# Antibody Fv designs against an Enterococcus MazG-like family protein

Target sequence: MDELITKVEQWAKDKGLNQADPKEQFLKVAEEFGEIASAMARSNDELFKDSVGDVIVTLIILSMQKGTNVQECLEMAYN

Starting Fv, numbered sequentially along each chain: VH: EVQLEQSGAELMKPGASVKISCKATGYTGTHIDMEWIKQRPGHSLEWIGEILTLFSLEYYNEKVKGKVTFTADASSNTAYMQLSSLTSEDSAVYYCARDTVLDSYWGQGTTLTVSS VL: DIELTQSPATLSVTPGDSVSLSCRASQSIENVLHWYQQKSHESPRLLIKYASELMSGIPSRFSGSGSGTDFTLSINSVETEDFGVYFCQQTFQFPRTFGGGTKLDIK

Backbone model:
């Protein structure tokens, strides 16, 4: 998990995504949440996995845009 | 396994436009991310740009601004690159490539020949 | 644009020789340099990511090193399948750029 998160973060930096507009990134998070709901309504297991993955990726990027990372965010919530 | 299948070779006249396709097979995602690279004999590989549909972003090399347009059709897992106002300097092999977090895939190349 | 200068332009070797290929960046790109192999009439194949990370399926005789501005691709005991052109690429900043390539020829 931590290794894959680190790879996603490096990929996001290489693509310049961590410096994009956080407001636009949040809209993408909301869209991907909608896809999860659609997948569940249709009992589509592949779309469900893809959409959950897309939500996680977009949240990783949003966290970077706000000057933090998802690990810090999760640690704060858990503790 | 993901494979990238590009459209066939094109022979075009100066001033025309051409659209090159790149279809991802073995891919089940809902978004298409694709890079495009130009290779002329005797020249370096040249990064043309990329499209990232998950993020609604497109990046173009400044040197091709106004000549190149990227589009994608997620329902068919196909990315497109359109070149306009063709000149002999556009004669090259064009590659699509997909650089994911874990892997890198390249299409077989599309040869474009522009001659008068 | 970040310029990548590869040397030598051509390297002629006998199978079994060990070789090193150089890529130098016009400014620091940290470790954000990647190596590709292109055989005749084929598309490029990624060998090494981030200067030293060997890609899955690439023989262990390939290795990469360097950071900042100076990078090296090493092939220990060249095999006949290794002949072709080798390119470096940086993705540290836009636009992405490639080196001019090093052709590895059979002597």
């Amino acid at each position: 998990m931590d290794e894959l998160i680190t790879k996603v973060e490096q990929w996001a930096k290489d693509k310049g995504l961590n410096q994009a507009d956080p407001k636009e990134q949040f809209l993408k998070v909301a869209e991907e949440f909608g896809e999860i709901a659609s997948a569940m309504a249709r009992s589509n297991d592949e779309l469900f996995k893809d959409s959950v993955g897309d939500v996680i990726v977009t949240l990783i990027i949003l966290s970077m845009q706000k000057g933090t990372n998802v690990q810090e965010c999760l640690e704060m919530a858990y503790n | 396994e993901v494979q990238l299948e590009q459209s066939g070779a094109e022979l075009m006249k100066p001033g025309a436009s051409v659209k090159i396709s790149c279809k991802a097979t073995g891919y089940t995602g809902t978004h298409i991310d694709m890079e495009w690279i130009k290779q002329r004999p005797g020249h370096s590989l040249e990064w043309i740009g990329e499209i990232l549909t998950l993020f609604s972003l497109e990046y173009y090399n400044e040197k091709v601004k106004g000549k190149v347009t990227f589009t994608a059709d997620a329902s068919s897992n196909t990315a497109y690159m359109q070149l306009s106002s063709l000149t002999s300097e556009d004669s090259a092999v064009y590659y699509c490539a997909r650089d994911t977090v874990l892997d890198s895939y390249w299409g077989q190349g599309t040869t474009l020949t522009v001659s008068s | 644009d970040i310029e990548l200068t590869q040397s030598p332009a051509t390297l002629s070797v006998t199978p079994g020789d060990s070789v090193s290929l150089s890529c130098r960046a016009s400014q620091s790109i940290e470790n954000v340099l990647h190596w590709y192999q292109q055989k005749s009439h084929e598309s490029p194949r990624l060998l090494i990511k981030y200067a030293s990370e060997l890609m899955s399926g690439i023989p262990s005789r390939f290795s990469g090193s360097g950071s900042g501005t100076d990078f090296t691709l090493s092939i220990n005991s060249v095999e006949t399948e290794d002949f072709g052109v080798y390119f470096c690429q940086q993705t540290f900043q836009f636009p992405r750029t490639f080196g001019g390539g090093t052709k590895l020829d059979i002597k």

All structures and effects described here are model predictions and may not reflect real binding.

## VH F55V

VH F55, in CDR-H2, packed against target W11, L17, Q25 and I61. The predicted interaction between the target and this mutant was essentially unaffected, so the starting design was kept. Valine reached only L17, while VH D33 gained a salt bridge to target K15, possibly offsetting the lost packing.

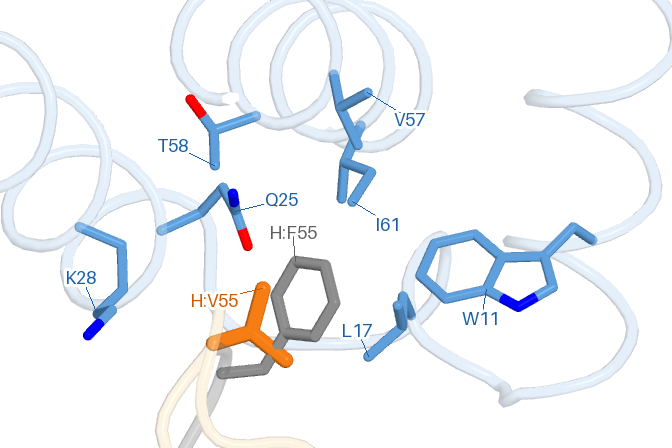
VH F55V near target W11, L17, Q25 and I61, with the old side chain gray, the new one orange and target residues blue. Each close-up shows one of several predicted models, with close polar atoms joined by dashes; the discussion ignores those that don't recur across predictions.

## VH T30L + VL Y50Q + VL F94K

VH T30 hydrogen-bonded to target D50, VL Y50 packed on target Q10 and D14 and hydrogen-bonded to D14, and VL F94 lay against target K15. These substitutions undermined the modelled interaction. No reliable pose emerged, and no single change could be blamed.

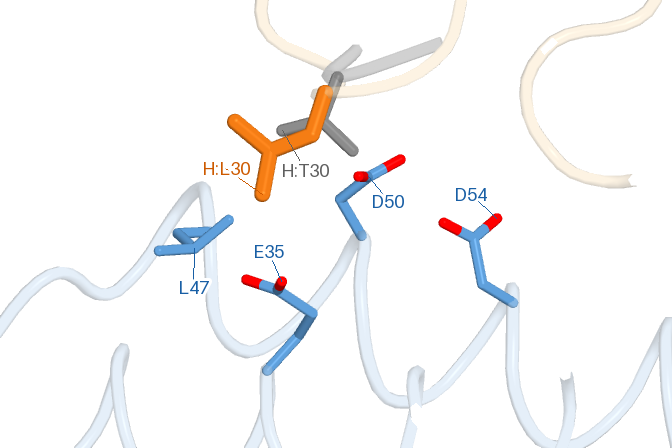
VH T30L with target D50 and D54.

## VL Y50T

This substitution changed only the CDR-L2 tyrosine lying against target Q10 and D14. The mutant lost predicted affinity and could not be placed confidently. Threonine keeps a hydroxyl but is probably too short to replace the ring's packing or reach D14.

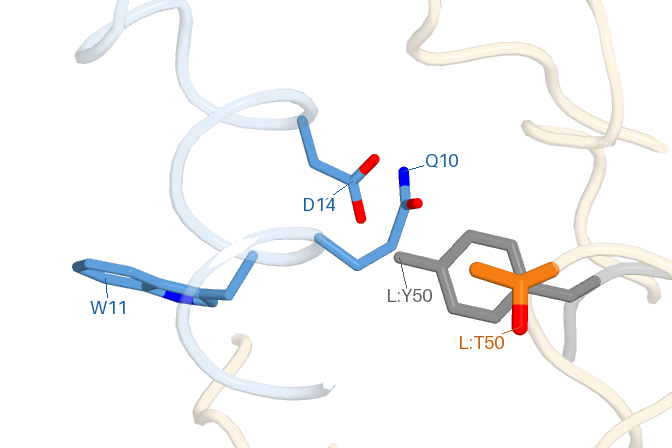
VL Y50T with target Q10, W11 and D14.

## VH L54F

VH L54, in CDR-H2, rested on target E32 and D54. The computed interaction was largely unaffected. Phenylalanine kept those contacts, added target T58 and made a backbone hydrogen bond to target K28. However, VH F55 left target Q25 and VL R96 neared the like-charged target K15, perhaps cancelling the gains.

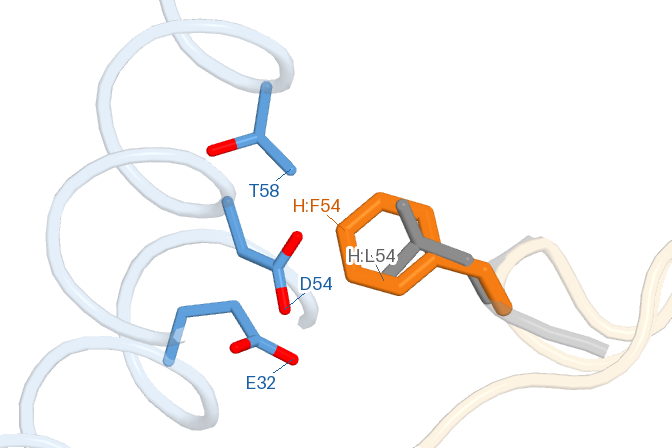
VH L54F with target E32, D54 and T58.

## VH L52F + VH L57I + VH L102T

VH L52 packed on target K15 and L17, VH L57 grazed L17, and VH L102 grazed target L4 and K7. The substitutions weakened the predicted interaction, leaving no dependable pose. Crowding at position 52 is a plausible but untested cause.

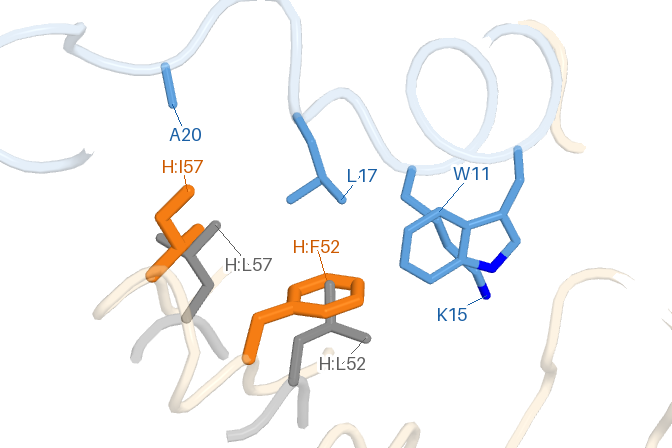
VH L52F + VH L57I with target W11, K15 and L17.

## VH Y59T + VL V32I + VL T91S

VH Y59 hydrogen-bonded to the backbone of target K15, while VL V32 and T91 brushed target D14. The mutant roughly kept its predicted affinity. VH T59 made no lasting contact and both VL positions stayed peripheral, suggesting that the tyrosine's bond was dispensable here.

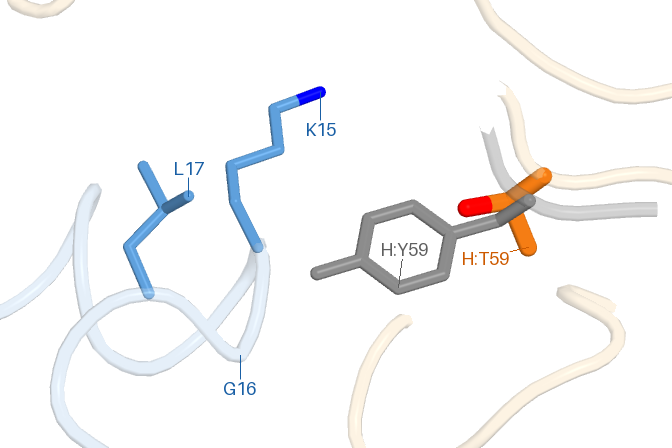
VH Y59T with target K15, G16 and L17.

## VL Y50D

Aspartate replaced the tyrosine that packed on target Q10 and hydrogen-bonded to target D14. The modelled interaction suffered, and the pose was uncertain. Charge repulsion from D14 may have contributed, but neutral threonine also fared worse, pointing to loss of the ring.

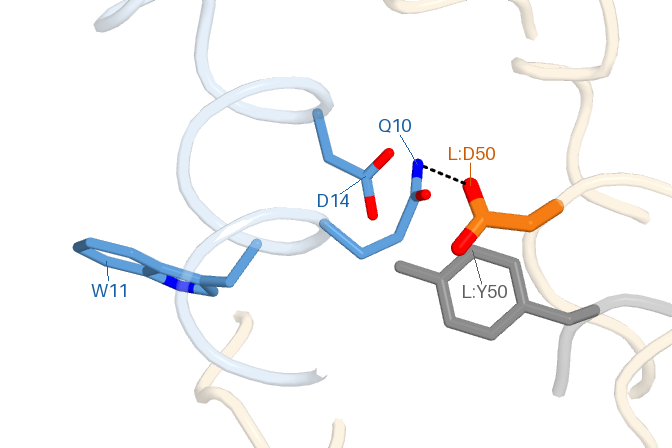
VL Y50D with target Q10, W11 and D14.

## VH F55E

Glutamate replaced the ring lying against target W11, L17, Q25 and I61. This reinforced the predicted interaction, and the mutant became the best design so far. VH E55 still packed on L17 and I61 and now hydrogen-bonded to Q25, a polar contact valine could not offer and a likely source of the gain.

Elsewhere, VL E53 formed a salt bridge with target K7, and VL R96 approached target K15. VH E35 lost its salt bridge to K15, and VH D99 its backbone bond to W11.

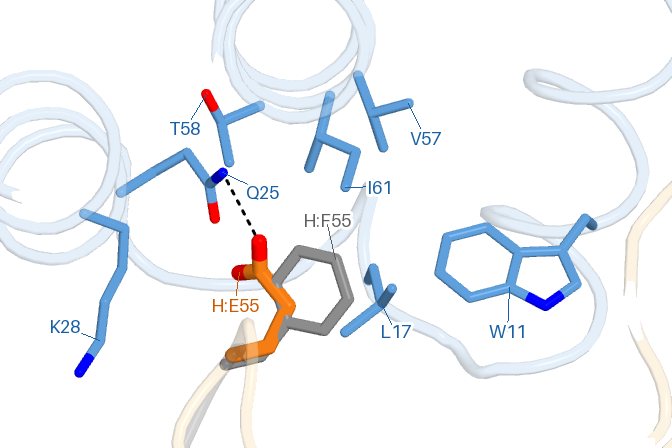
VH F55E with target W11, L17, Q25 and I61.

## VH E35I

VH E35, in CDR-H1, now only skimmed target K15. The mutant gained predicted affinity and became the best design so far, carrying VH F55E forward. Isoleucine made no stable target contact, so the contacts do not explain the gain. Removing a poorly paired charge may have helped.

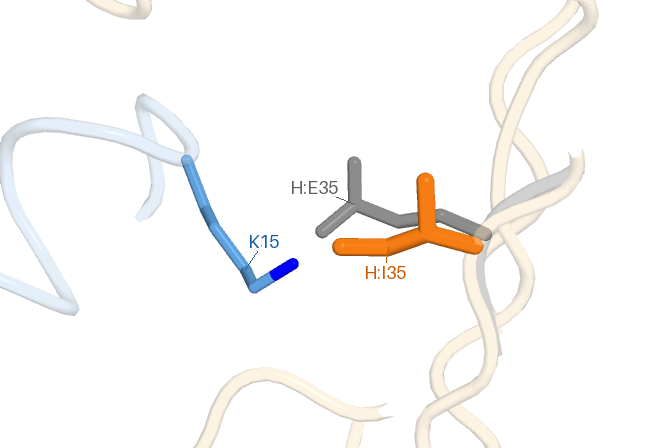
VH E35I with target K15.

## VL F94L

VL F94, in CDR-L3, packed on target K15. The computed interaction suffered. Leucine lost steady contact with the target, although VH L57 settled onto target L17. A flat aromatic ring probably supports the long lysine side chain better.

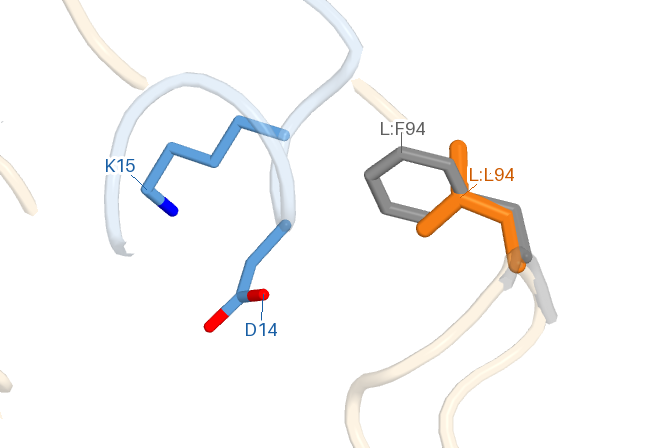
VL F94L with target D14 and K15.

## VH L102D

VH L102, in CDR-H3, lightly touched target L4 and K7. The substitution left the predicted interaction about the same and was not kept. Aspartate formed a salt bridge with K7, VH D33 hydrogen-bonded to target W11, and VH L54 reached target V57. However, VH V101 came off target V8 and W11, so the gains were apparently traded for hydrophobic packing.

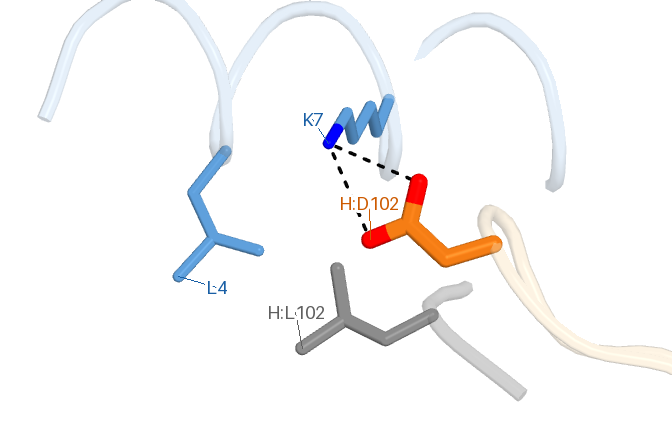
VH L102D with target L4 and K7.

## VH G29Y + VH L57K + VH S104N

VH G29 grazed target D50, VH L57 grazed target L17, and VH S104 had no persistent contact. The mutant gained predicted affinity and became the best design so far, adding these substitutions to VH E35I + F55E. Of the new residues, only K57 held a target contact, packing on L17, presumably through its hydrocarbon stem. None was tested alone, so credit cannot be assigned.

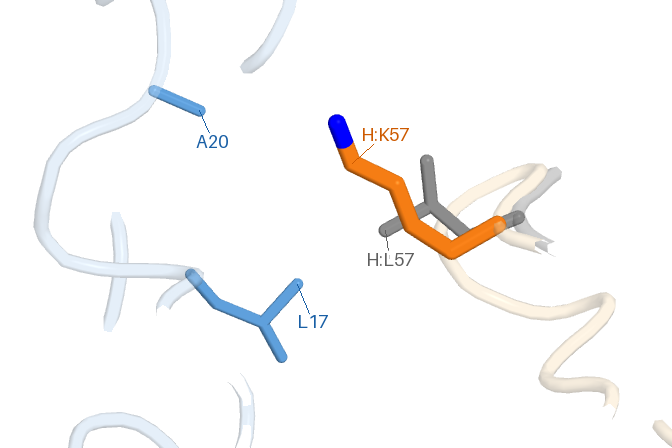
VH L57K with target L17 and A20.

## VL F94L with VH Y29, K57 and N104 in place

In this background, VL F94 still packed on target K15. The modelled interaction suffered badly. Leucine only brushed target D14 and K15, VL Y50 and R96 lost their hydrogen bonds to D14, and VH V101 shifted from target W11 to L4. VL E53 also neared the like-charged target E3. The ring may therefore help position the surrounding contacts.

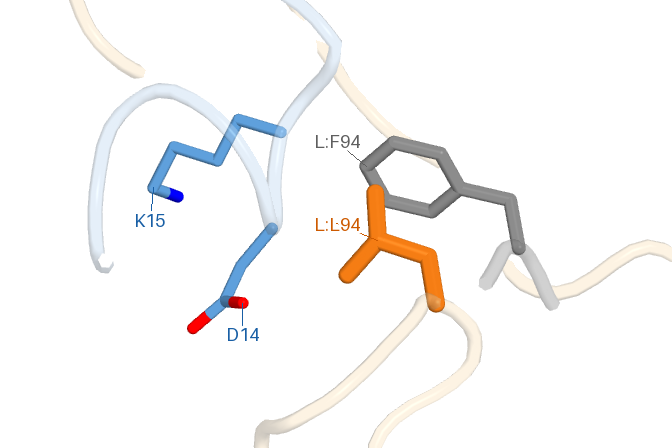
VL F94L with target D14 and K15.

## VH I35E + VL M55E + VL F94L

VH I35 and VL M55 had no steady target contact, while VL F94 rested on target K15. The substitutions severely undermined the predicted interaction. Neither glutamate engaged the target. Leucine packed on target D14 and K15, but VL Y50 and R96 lost their bonds to D14, and VH D33 its salt bridge to K15. VL F94L could account for much of this, given its effect alone.

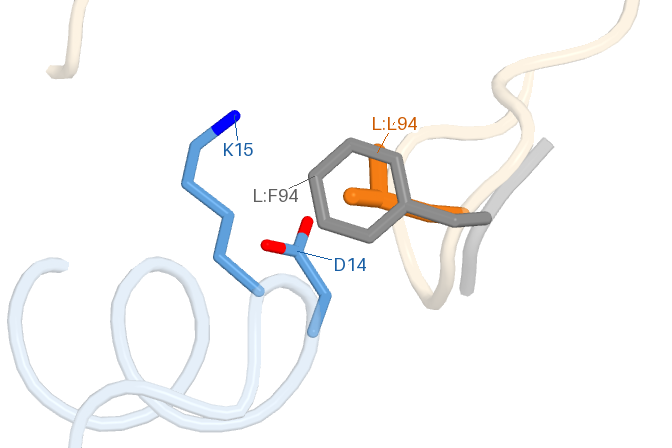
VL F94L with target D14 and K15, the old binder overlaid on the new pose.

## VL Q93S

VL Q93, in CDR-L3, made no lasting target contact. The mutant kept about the same predicted affinity and was not carried forward. Serine made no contact either, which likely explains the tolerance.

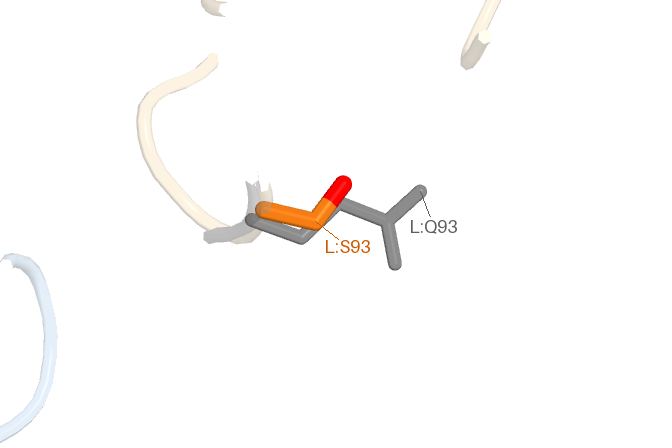
VL Q93S, with no target residue close enough to draw.

## VL E53T + VL F94L + VL R96H

VL E53 formed a salt bridge with target K7, and VL F94 packed on target K15. VL R96 hydrogen-bonded to the target D14 backbone, close to the like-charged K15. The computed interaction suffered greatly, with no trustworthy pose. Because VL F94L was already costly alone, the other substitutions cannot be judged.

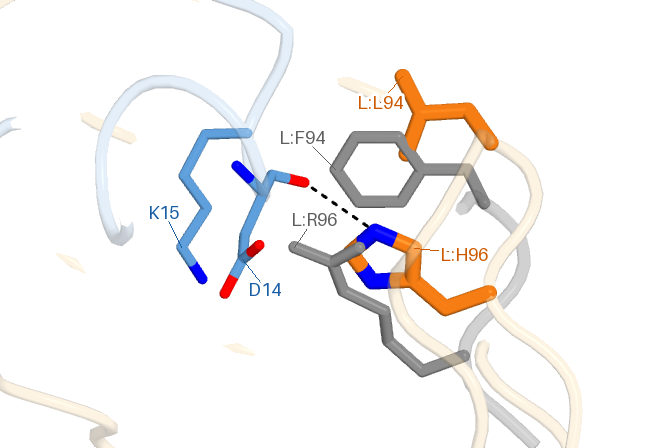
VL R96H + VL F94L with target D14 and K15.

## VH I35E + VH L102D + VL F94L

VH I35 made no stable contact, VH L102 now packed on target L4, and VL F94 lay on target K15. The substitutions strongly undermined the predicted interaction. VH D102 paired with target K7 and VL T91 packed on target D14, but VH E35 and VL L94 only skimmed K15. VH K57 left target L17, and VH Y59 lost its bond to K15. The new salt bridge apparently could not make up for these losses.

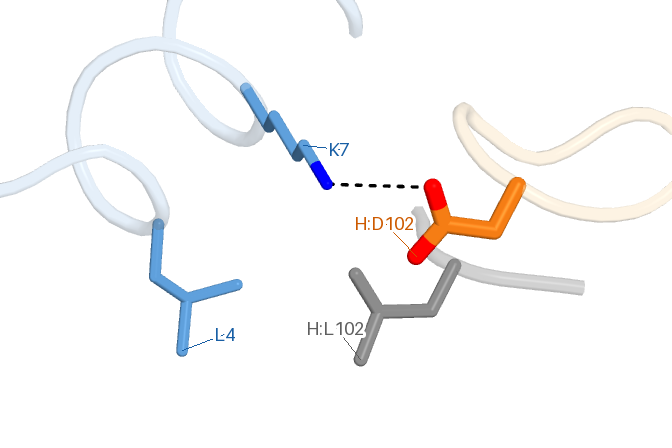
VH L102D with target L4 and K7.

## Final design and what the predictions favor

The best design overall carried VH G29Y + E35I + F55E + L57K + S104N, with VL unchanged. It was predicted to bind far better than the start, with moderate confidence in the modelled interface.

Final sequence: VH: EVQLEQSGAELMKPGASVKISCKATGYTYTHIDMIWIKQRPGHSLEWIGEILTLESKEYYNEKVKGKVTFTADASSNTAYMQLSSLTSEDSAVYYCARDTVLDNYWGQGTTLTVSS VL: DIELTQSPATLSVTPGDSVSLSCRASQSIENVLHWYQQKSHESPRLLIKYASELMSGIPSRFSGSGSGTDFTLSINSVETEDFGVYFCQQTFQFPRTFGGGTKLDIK

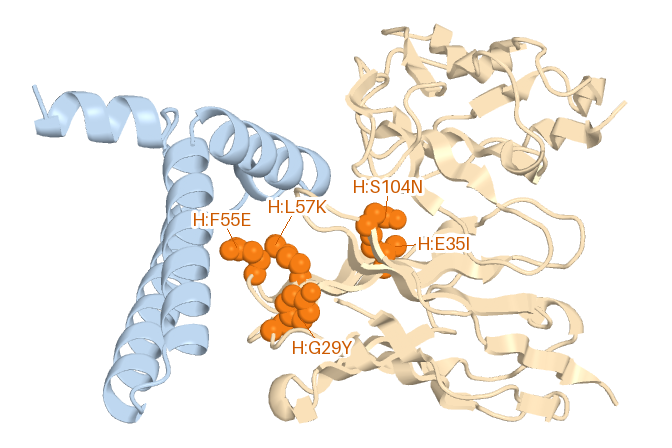
The final complex, with the target pale blue, the binder pale orange and side chains differing from the start as orange spheres.

The predictions favor aromatic residues at VL 50 and VL 94, against target Q10, D14 and K15. Every mutant that replaced either ring fared worse. In the final model, K15 also paired with acidic VH D33 and E50, and VL R96 bonded to the D14 backbone.

In CDR-H2, they favor glutamate at VH 55, which can both pack on target L17 and I61 and hydrogen-bond to Q25. VH 54 accepted leucine or phenylalanine. Hydrophobic VH L52, V101 and L102 covered target W11, V8 and L4. Polar VH T30, H31 and S56 met target D50, E32 and K28, while acidic VL E30 and E53 paired with target K13 and K7.

The models argue against short polar residues at VL 50, leucine at VL 94 and glutamate at VH 35 once VH E55 is present. A salt bridge at VH 102 brought no predicted benefit when nearby hydrophobic packing was lost.